Editing a nanobody against the protease Prp

The starting design is a nanobody that lies across a helix and a strand of the ribosomal processing cysteine protease Prp, from Bacteria candidate phyla. Every structure and change in binding here is predicted, not measured.

Target: MVEVFFPRPVGTRLRLKVTGHARADTKGKDPVCAAVSALVQIFLGGMEREVQATVEGIFEEGLCDVQVAVKPSRQAEFTAISRVFRFGFEKLAQDYPSHIRIVN

Starting nanobody: QVQLQESGGGLVQAGGSLRLSCAASGNTSNIYLMGWYRQAPGKERELVAGISRGGSAVYADSVKGRFTISRDNAKNTVYLQMNSLKPEDTAVYYCAVDVRKGRGSFVLSKYWGQGTQVTVSS

Here is the predicted structure of the unmutated complex.
Amino acid sequence: MVEVFFPRPVGTRLRLKVTGHARADTKGKDPVCAAVSALVQIFLGGMEREVQATVEGIFEEGLCDVQVAVKPSRQAEFTAISRVFRFGFEKLAQDYPSHIRIVN
Amino acid sequence: QVQLQESGGGLVQAGGSLRLSCAASGNTSNIYLMGWYRQAPGKERELVAGISRGGSAVYADSVKGRFTISRDNAKNTVYLQMNSLKPEDTAVYYCAVDVRKGRGSFVLSKYWGQGTQVTVSS
């Protein structure tokens, strides 16, 4: 079971925590874990590149627990991008309810 | 490419302490995570502790409260202070670093040290 913690941003900061997206498993073939991993990587990399976010924390196989922060001048963009990706994780959880759970 | 130089392993009595060190050299600018893994005979290699560039740390449950990871970013060196050692801590300990391909990427390449034996006698 993959658990995704993706709250609304508090001003210019957001904590993203994702657990249980283990290695693609015994056969290297878990499309749900691959989708979660892709969203996490695109979110974090995109935030760094597009709005000069700072990302700090633990990022390793099966555990992501990071803080993402931006300058106040980029807060509107940060919020908009966060809403798009929150929709993405919520959509995956709706489509794969036995594999993904959104946690508050 | 990153090269890792480990030191500090050895034999120690239960209840004792050891400090492991691992210095990274080469192309170190994109090191994201530094850490220690261990592998005991007949078991899979497991994460012991990891630390981010900003100092956020994670520990295996079996070592919380006894082991402390720290890092000196200027020296690209990671340390593992191991206190209150137990016979079940006996293993080969491996330094590892996760290197990003660049800004905007969280695809990581992992580099491993050669390992250092830690033996805790009763």

Numbering is sequential along each chain, with no antibody scheme. The binder's CDR1 and CDR2 loops meet the target strand from Glu56 to Glu60, while CDR3 spans that strand and the helix carrying target Gln41 and Glu48. Each mutant is made from, and compared with, the best design so far, the current lead.

Q: Binder Ser105, in CDR3, has no steady target contact. Is p.Ser105Leu predicted to retain less affinity than the starting design?

A: No, it is predicted to hold more, and becomes the current lead. Leucine packs against target Gln41 and Ile42, probably burying helix surface that serine cannot reach. Elsewhere, binder Tyr32 shifts toward target Val55, and binder Ser56 loses its contacts.

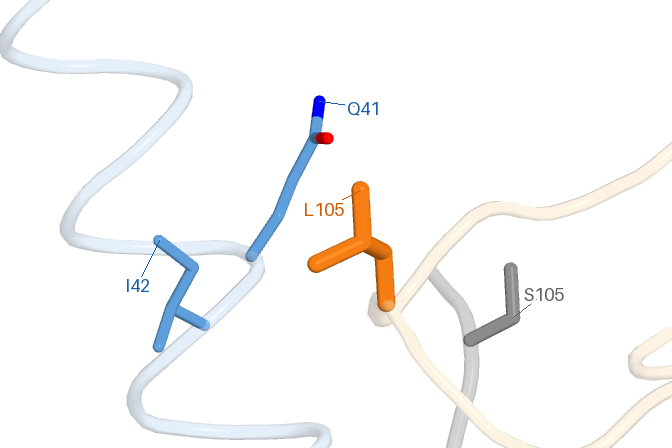
The p.Ser105Leu edit beside target Gln41 and Ile42, with the old side chain gray, the new one orange and target residues blue. These views use one predicted model apiece and draw its polar contacts as dashes; a bond that most other predictions lack is treated as absent in the text.

Q: Binder Leu33, in CDR1, rests on target Ile58, Phe59 and Glu60. Would p.Leu33Asp likely compromise the binder's hold?

A: Yes, the predicted hold is far weaker. Aspartate hydrogen-bonds to the backbone of target Phe59, but sits near the negative Glu60, and repulsion probably outweighs that gain.

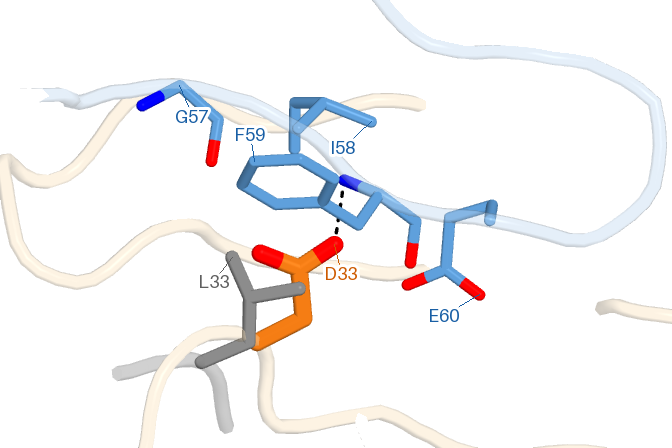
The p.Leu33Asp edit with target Gly57 to Glu60.

Q: Binder Gly104, in CDR3, just grazes target Gly45. Does p.Gly104Lys leave predicted binding intact?

A: No, it impairs it severely. The mutant has no reliable modelled placement, so contacts offer no explanation. The loop may need glycine's small size or backbone freedom.

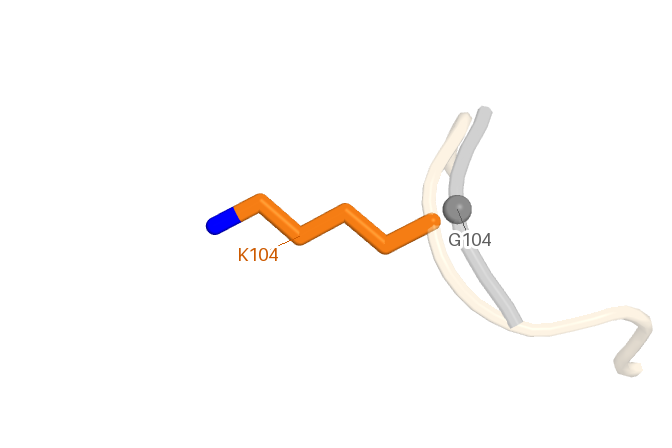
The p.Gly104Lys edit, with no target residue close enough to draw.

Q: Binder Ile51, in CDR2, has no lasting contact with the target. What would you expect p.Ile51Asn to do to binding strength?

A: Probably weaken it. Asparagine makes no steady contact either, but binder Leu33 loses packing and binder Ser52 loses its hydrogen bond to target Glu56. Isoleucine may brace these loops from within.

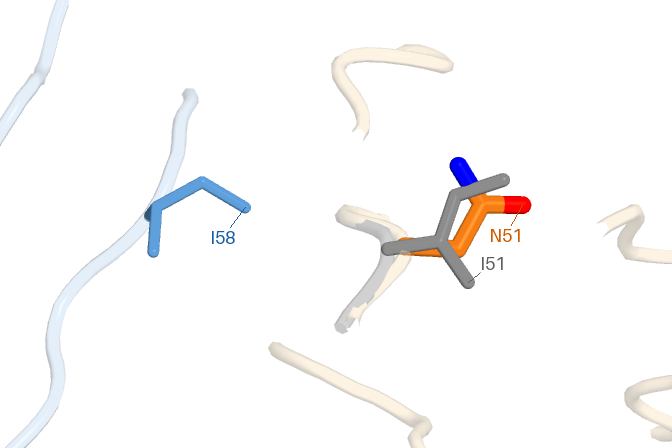
The p.Ile51Asn edit with target Ile58.

Q: Binder Leu105 lies against target Gln41 and Ile42. How is p.Leu105Thr predicted to affect complex formation?

A: It is predicted to be strongly disfavoured. Threonine only brushes target Gly45, and binder Phe106 loses its backbone hydrogen bond to target Gln41. Like serine, threonine seems too short and polar for this patch.

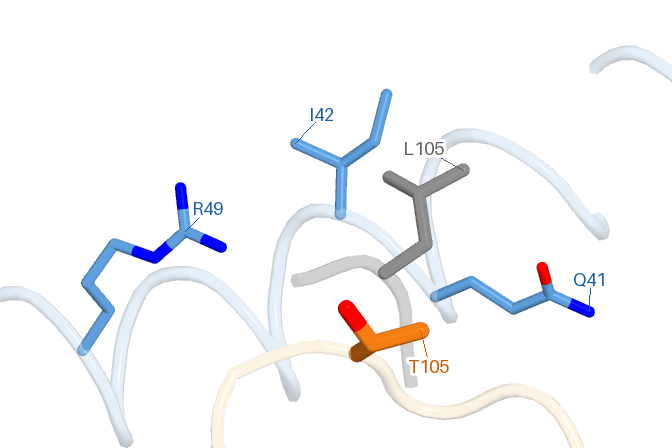
The p.Leu105Thr edit with target Gln41, Ile42 and Arg49.

Q: Binder Asp98, in CDR3, sits near the like charge of target Glu60. Is p.Asp98Tyr expected to retain less affinity than the current lead?

A: No, predicted affinity is about the same, and the edit is not kept. Tyrosine removes the like charge and packs on target Glu60, but binder Lys110 loses its salt bridge there and binder Leu33 loses packing. These changes may cancel.

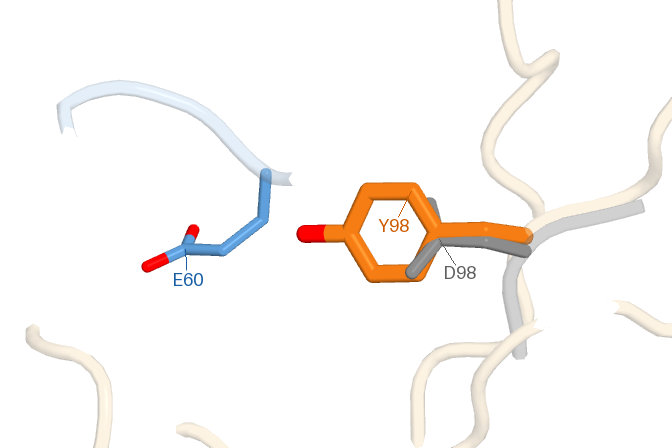
The p.Asp98Tyr edit with target Glu60.

Q: Binder Arg53, in CDR2, lightly touches target Glu56. Would p.Arg53Ser be expected to loosen the hold?

A: Yes, greatly, and the predicted placement becomes uncertain. So light a contact hardly explains this, though a positive charge may help beside the acidic strand.

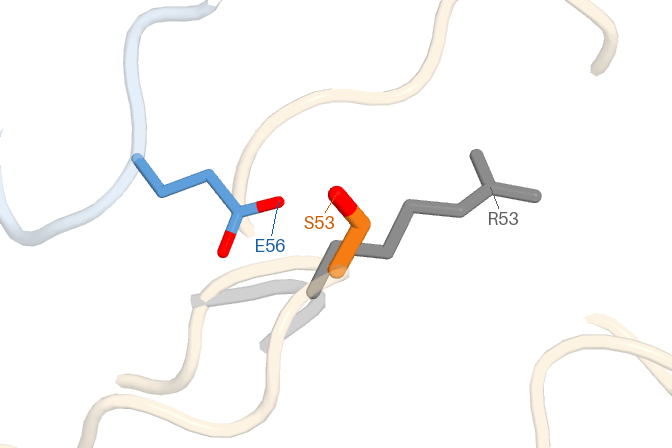
The p.Arg53Ser edit with target Glu56.

Q: Binder Leu108, in CDR3, leans on target Phe59. Does modelled binding survive p.Leu108Thr intact?

A: No, it suffers badly, and no dependable complex emerges. The smaller, more polar threonine presumably covers the aromatic ring poorly.

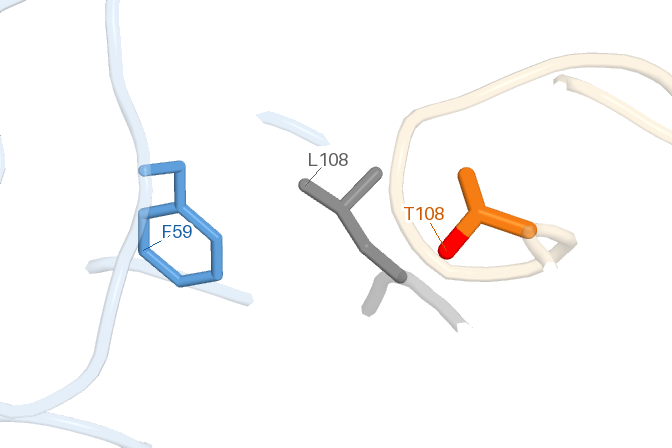
The p.Leu108Thr edit with target Phe59.

Q: Binder Gly104 has only its glancing contact with target Gly45. What should we expect p.Gly104His to do to binding?

A: Probably weaken it. Histidine merely skims target Gly45 and Gly46, apparently adding bulk without useful packing.

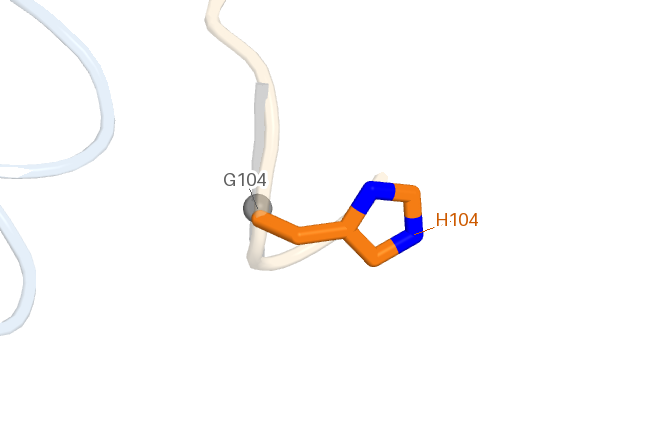
The p.Gly104His edit, with no target residue near enough to show.

Q: Binder Arg100, in CDR3, forms a salt bridge with target Glu48. What is the prediction for complex formation with p.Arg100Leu?

A: It is predicted to be heavily disfavoured, with no trustworthy placement. Leucine cannot form a salt bridge, which suggests that this charge pair anchors CDR3 to the helix.

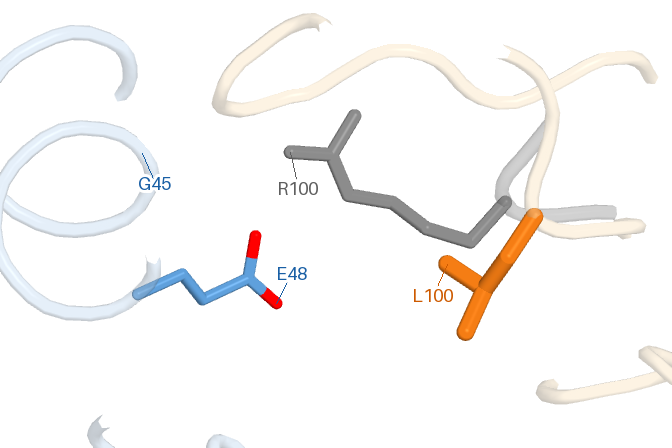
The p.Arg100Leu mutant laid onto the earlier design's pose, with target Gly45 and Glu48.

Q: Binder Gly104 sits at the edge of contact with target Gly45. Does p.Gly104Ala retain less predicted affinity than the current lead?

A: Yes, it retains less, although alanine makes the same faint contact. That even a methyl group costs something suggests a tight space or a backbone shape that favours glycine.

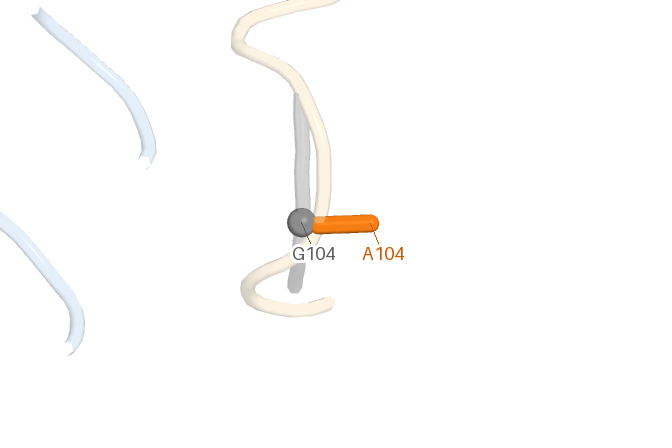
The p.Gly104Ala edit, with no target residue within drawing range.

Q: Binder Leu33 covers target Ile58, Phe59 and Glu60. Would p.Leu33Gln likely compromise the hold?

A: Unlikely; the predicted hold tightens, and this becomes the current lead. Glutamine hydrogen-bonds to target Glu60 and the backbone of Phe59. Its neutral amide probably satisfies these polar groups as leucine cannot, without aspartate's repulsion.

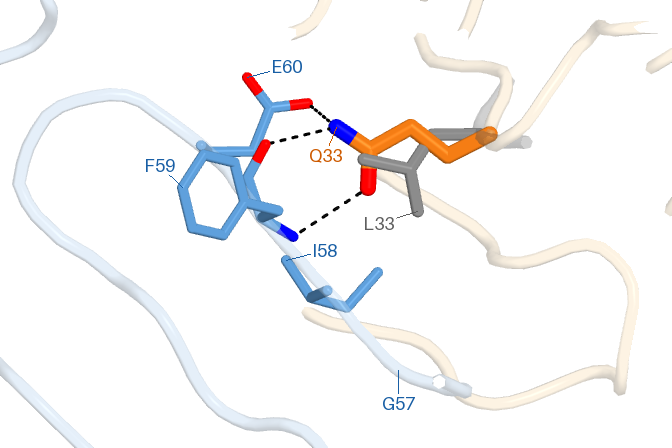
The p.Leu33Gln edit with target Gly57 to Glu60.

Q: Binder Val107, in CDR3, packs against target Gln41. Does p.Val107Asp leave predicted binding intact?

A: No, it impairs it greatly. Aspartate finds no steady partner, and binder Leu105 and Phe106 lose packing and a backbone hydrogen bond, respectively, with target Gln41. A charge here seems to unsettle the neighbouring stretch of loop.

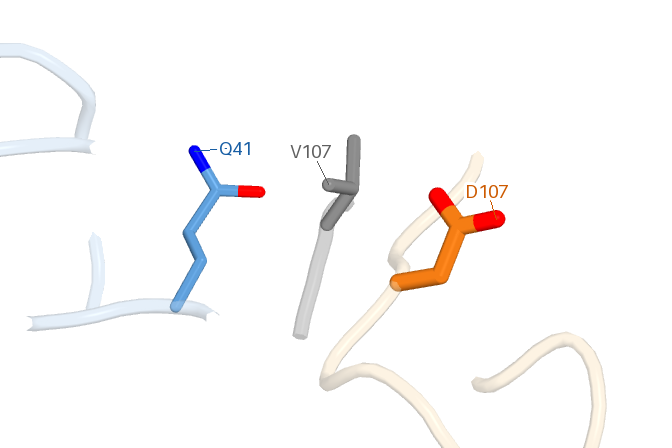
The p.Val107Asp edit with target Gln41.

Q: Binder Phe106, in CDR3, nestles among target Gln41, Leu44, Glu48, Val55 and Phe59. What would you expect p.Phe106Tyr to do to binding strength?

A: Probably weaken it. Tyrosine keeps those contacts and adds target Gly45, while binder Leu105 slips off target Gln41. The largely hydrophobic pocket may have no good place for a hydroxyl.

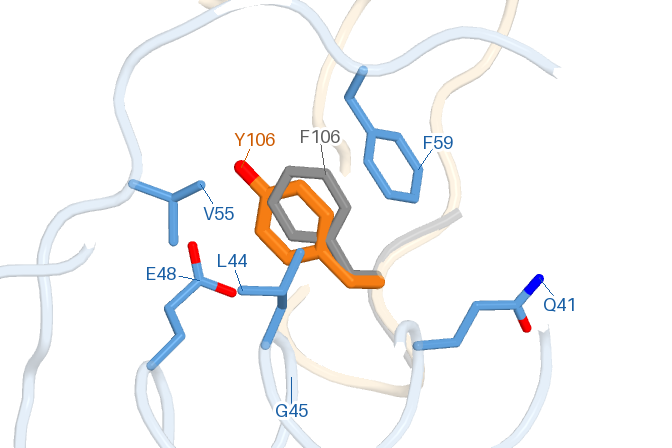
The p.Phe106Tyr edit with target Gln41, Leu44, Gly45, Glu48, Val55 and Phe59.

Q: Binder Tyr32, in CDR1, touches target Val55 and Gly57 and hydrogen-bonds to the latter's backbone. How is p.Tyr32Phe predicted to affect complex formation?

A: It is predicted to be favoured, and this mutant becomes the current lead. The hydrogen bond goes, but the ring packs along target Val55, Glu56, Gly57 and Ile58, and binder Ser52 also reaches target Ile58. Broader packing appears to be worth more than the hydroxyl.

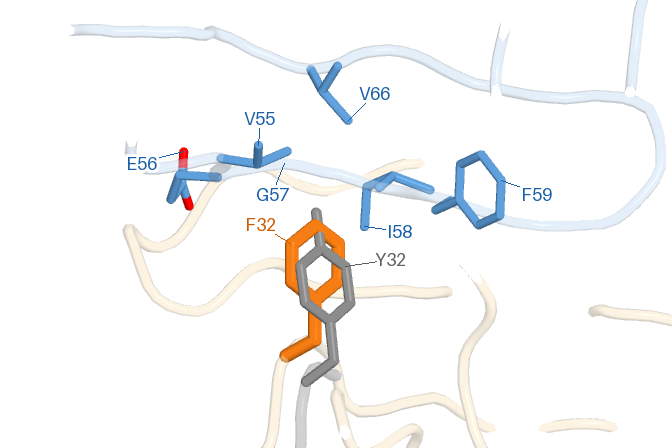
The p.Tyr32Phe edit with target Val55 to Phe59 and Val66.

Q: Binder Phe32 lies along target Val55 to Ile58. Is p.Phe32Asn predicted to retain less affinity than the current lead?

A: Yes, far less by prediction. Asparagine scarcely reaches target Gly57, and binder Gln33 and Ser52 lose packing too. A small polar group apparently cannot cover the strand as a ring does.

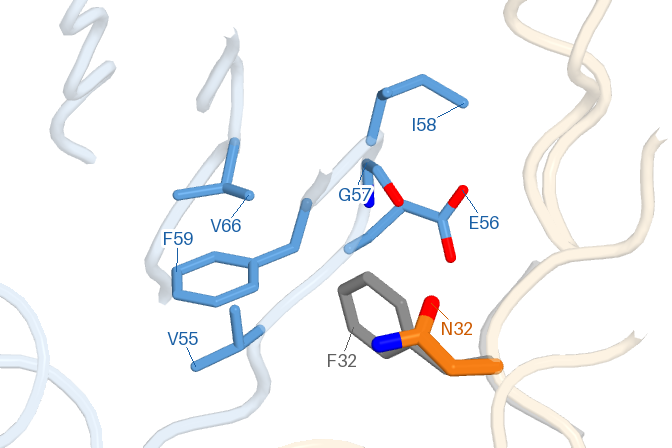
The p.Phe32Asn edit with target Val55 to Phe59 and Val66.

The best design overall carries p.Ser105Leu, p.Leu33Gln and p.Tyr32Phe. It is predicted to bind far better than the start, with a confidently modelled interface.

Final nanobody: QVQLQESGGGLVQAGGSLRLSCAASGNTSNIFQMGWYRQAPGKERELVAGISRGGSAVYADSVKGRFTISRDNAKNTVYLQMNSLKPEDTAVYYCAVDVRKGRGLFVLSKYWGQGTQVTVSS

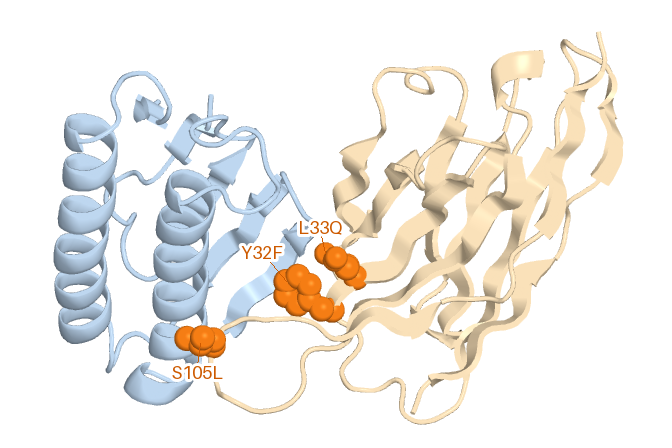
The final complex, with the target pale blue, the binder pale orange and side chains that differ from the start as orange spheres.

Against this target, the predictions favour hydrophobic side chains in CDR3: leucine at binder position 105 and valine at 107 on the helix, phenylalanine at 106 between helix and strand, and leucine at 108 over target Phe59. Along the strand, they favour phenylalanine at binder position 32 and a neutral hydrogen-bonding glutamine at 33. They also favour keeping binder Arg100 opposite target Glu48 and Arg53 near target Glu56, along with binder Gly104 and Ile51, which probably support the loops' shapes.

What the predictions discourage is aspartate at binder position 33 or 107, a side chain at 104, a hydroxyl on the ring at 32 or 106, and small polar residues in place of the hydrophobic ones.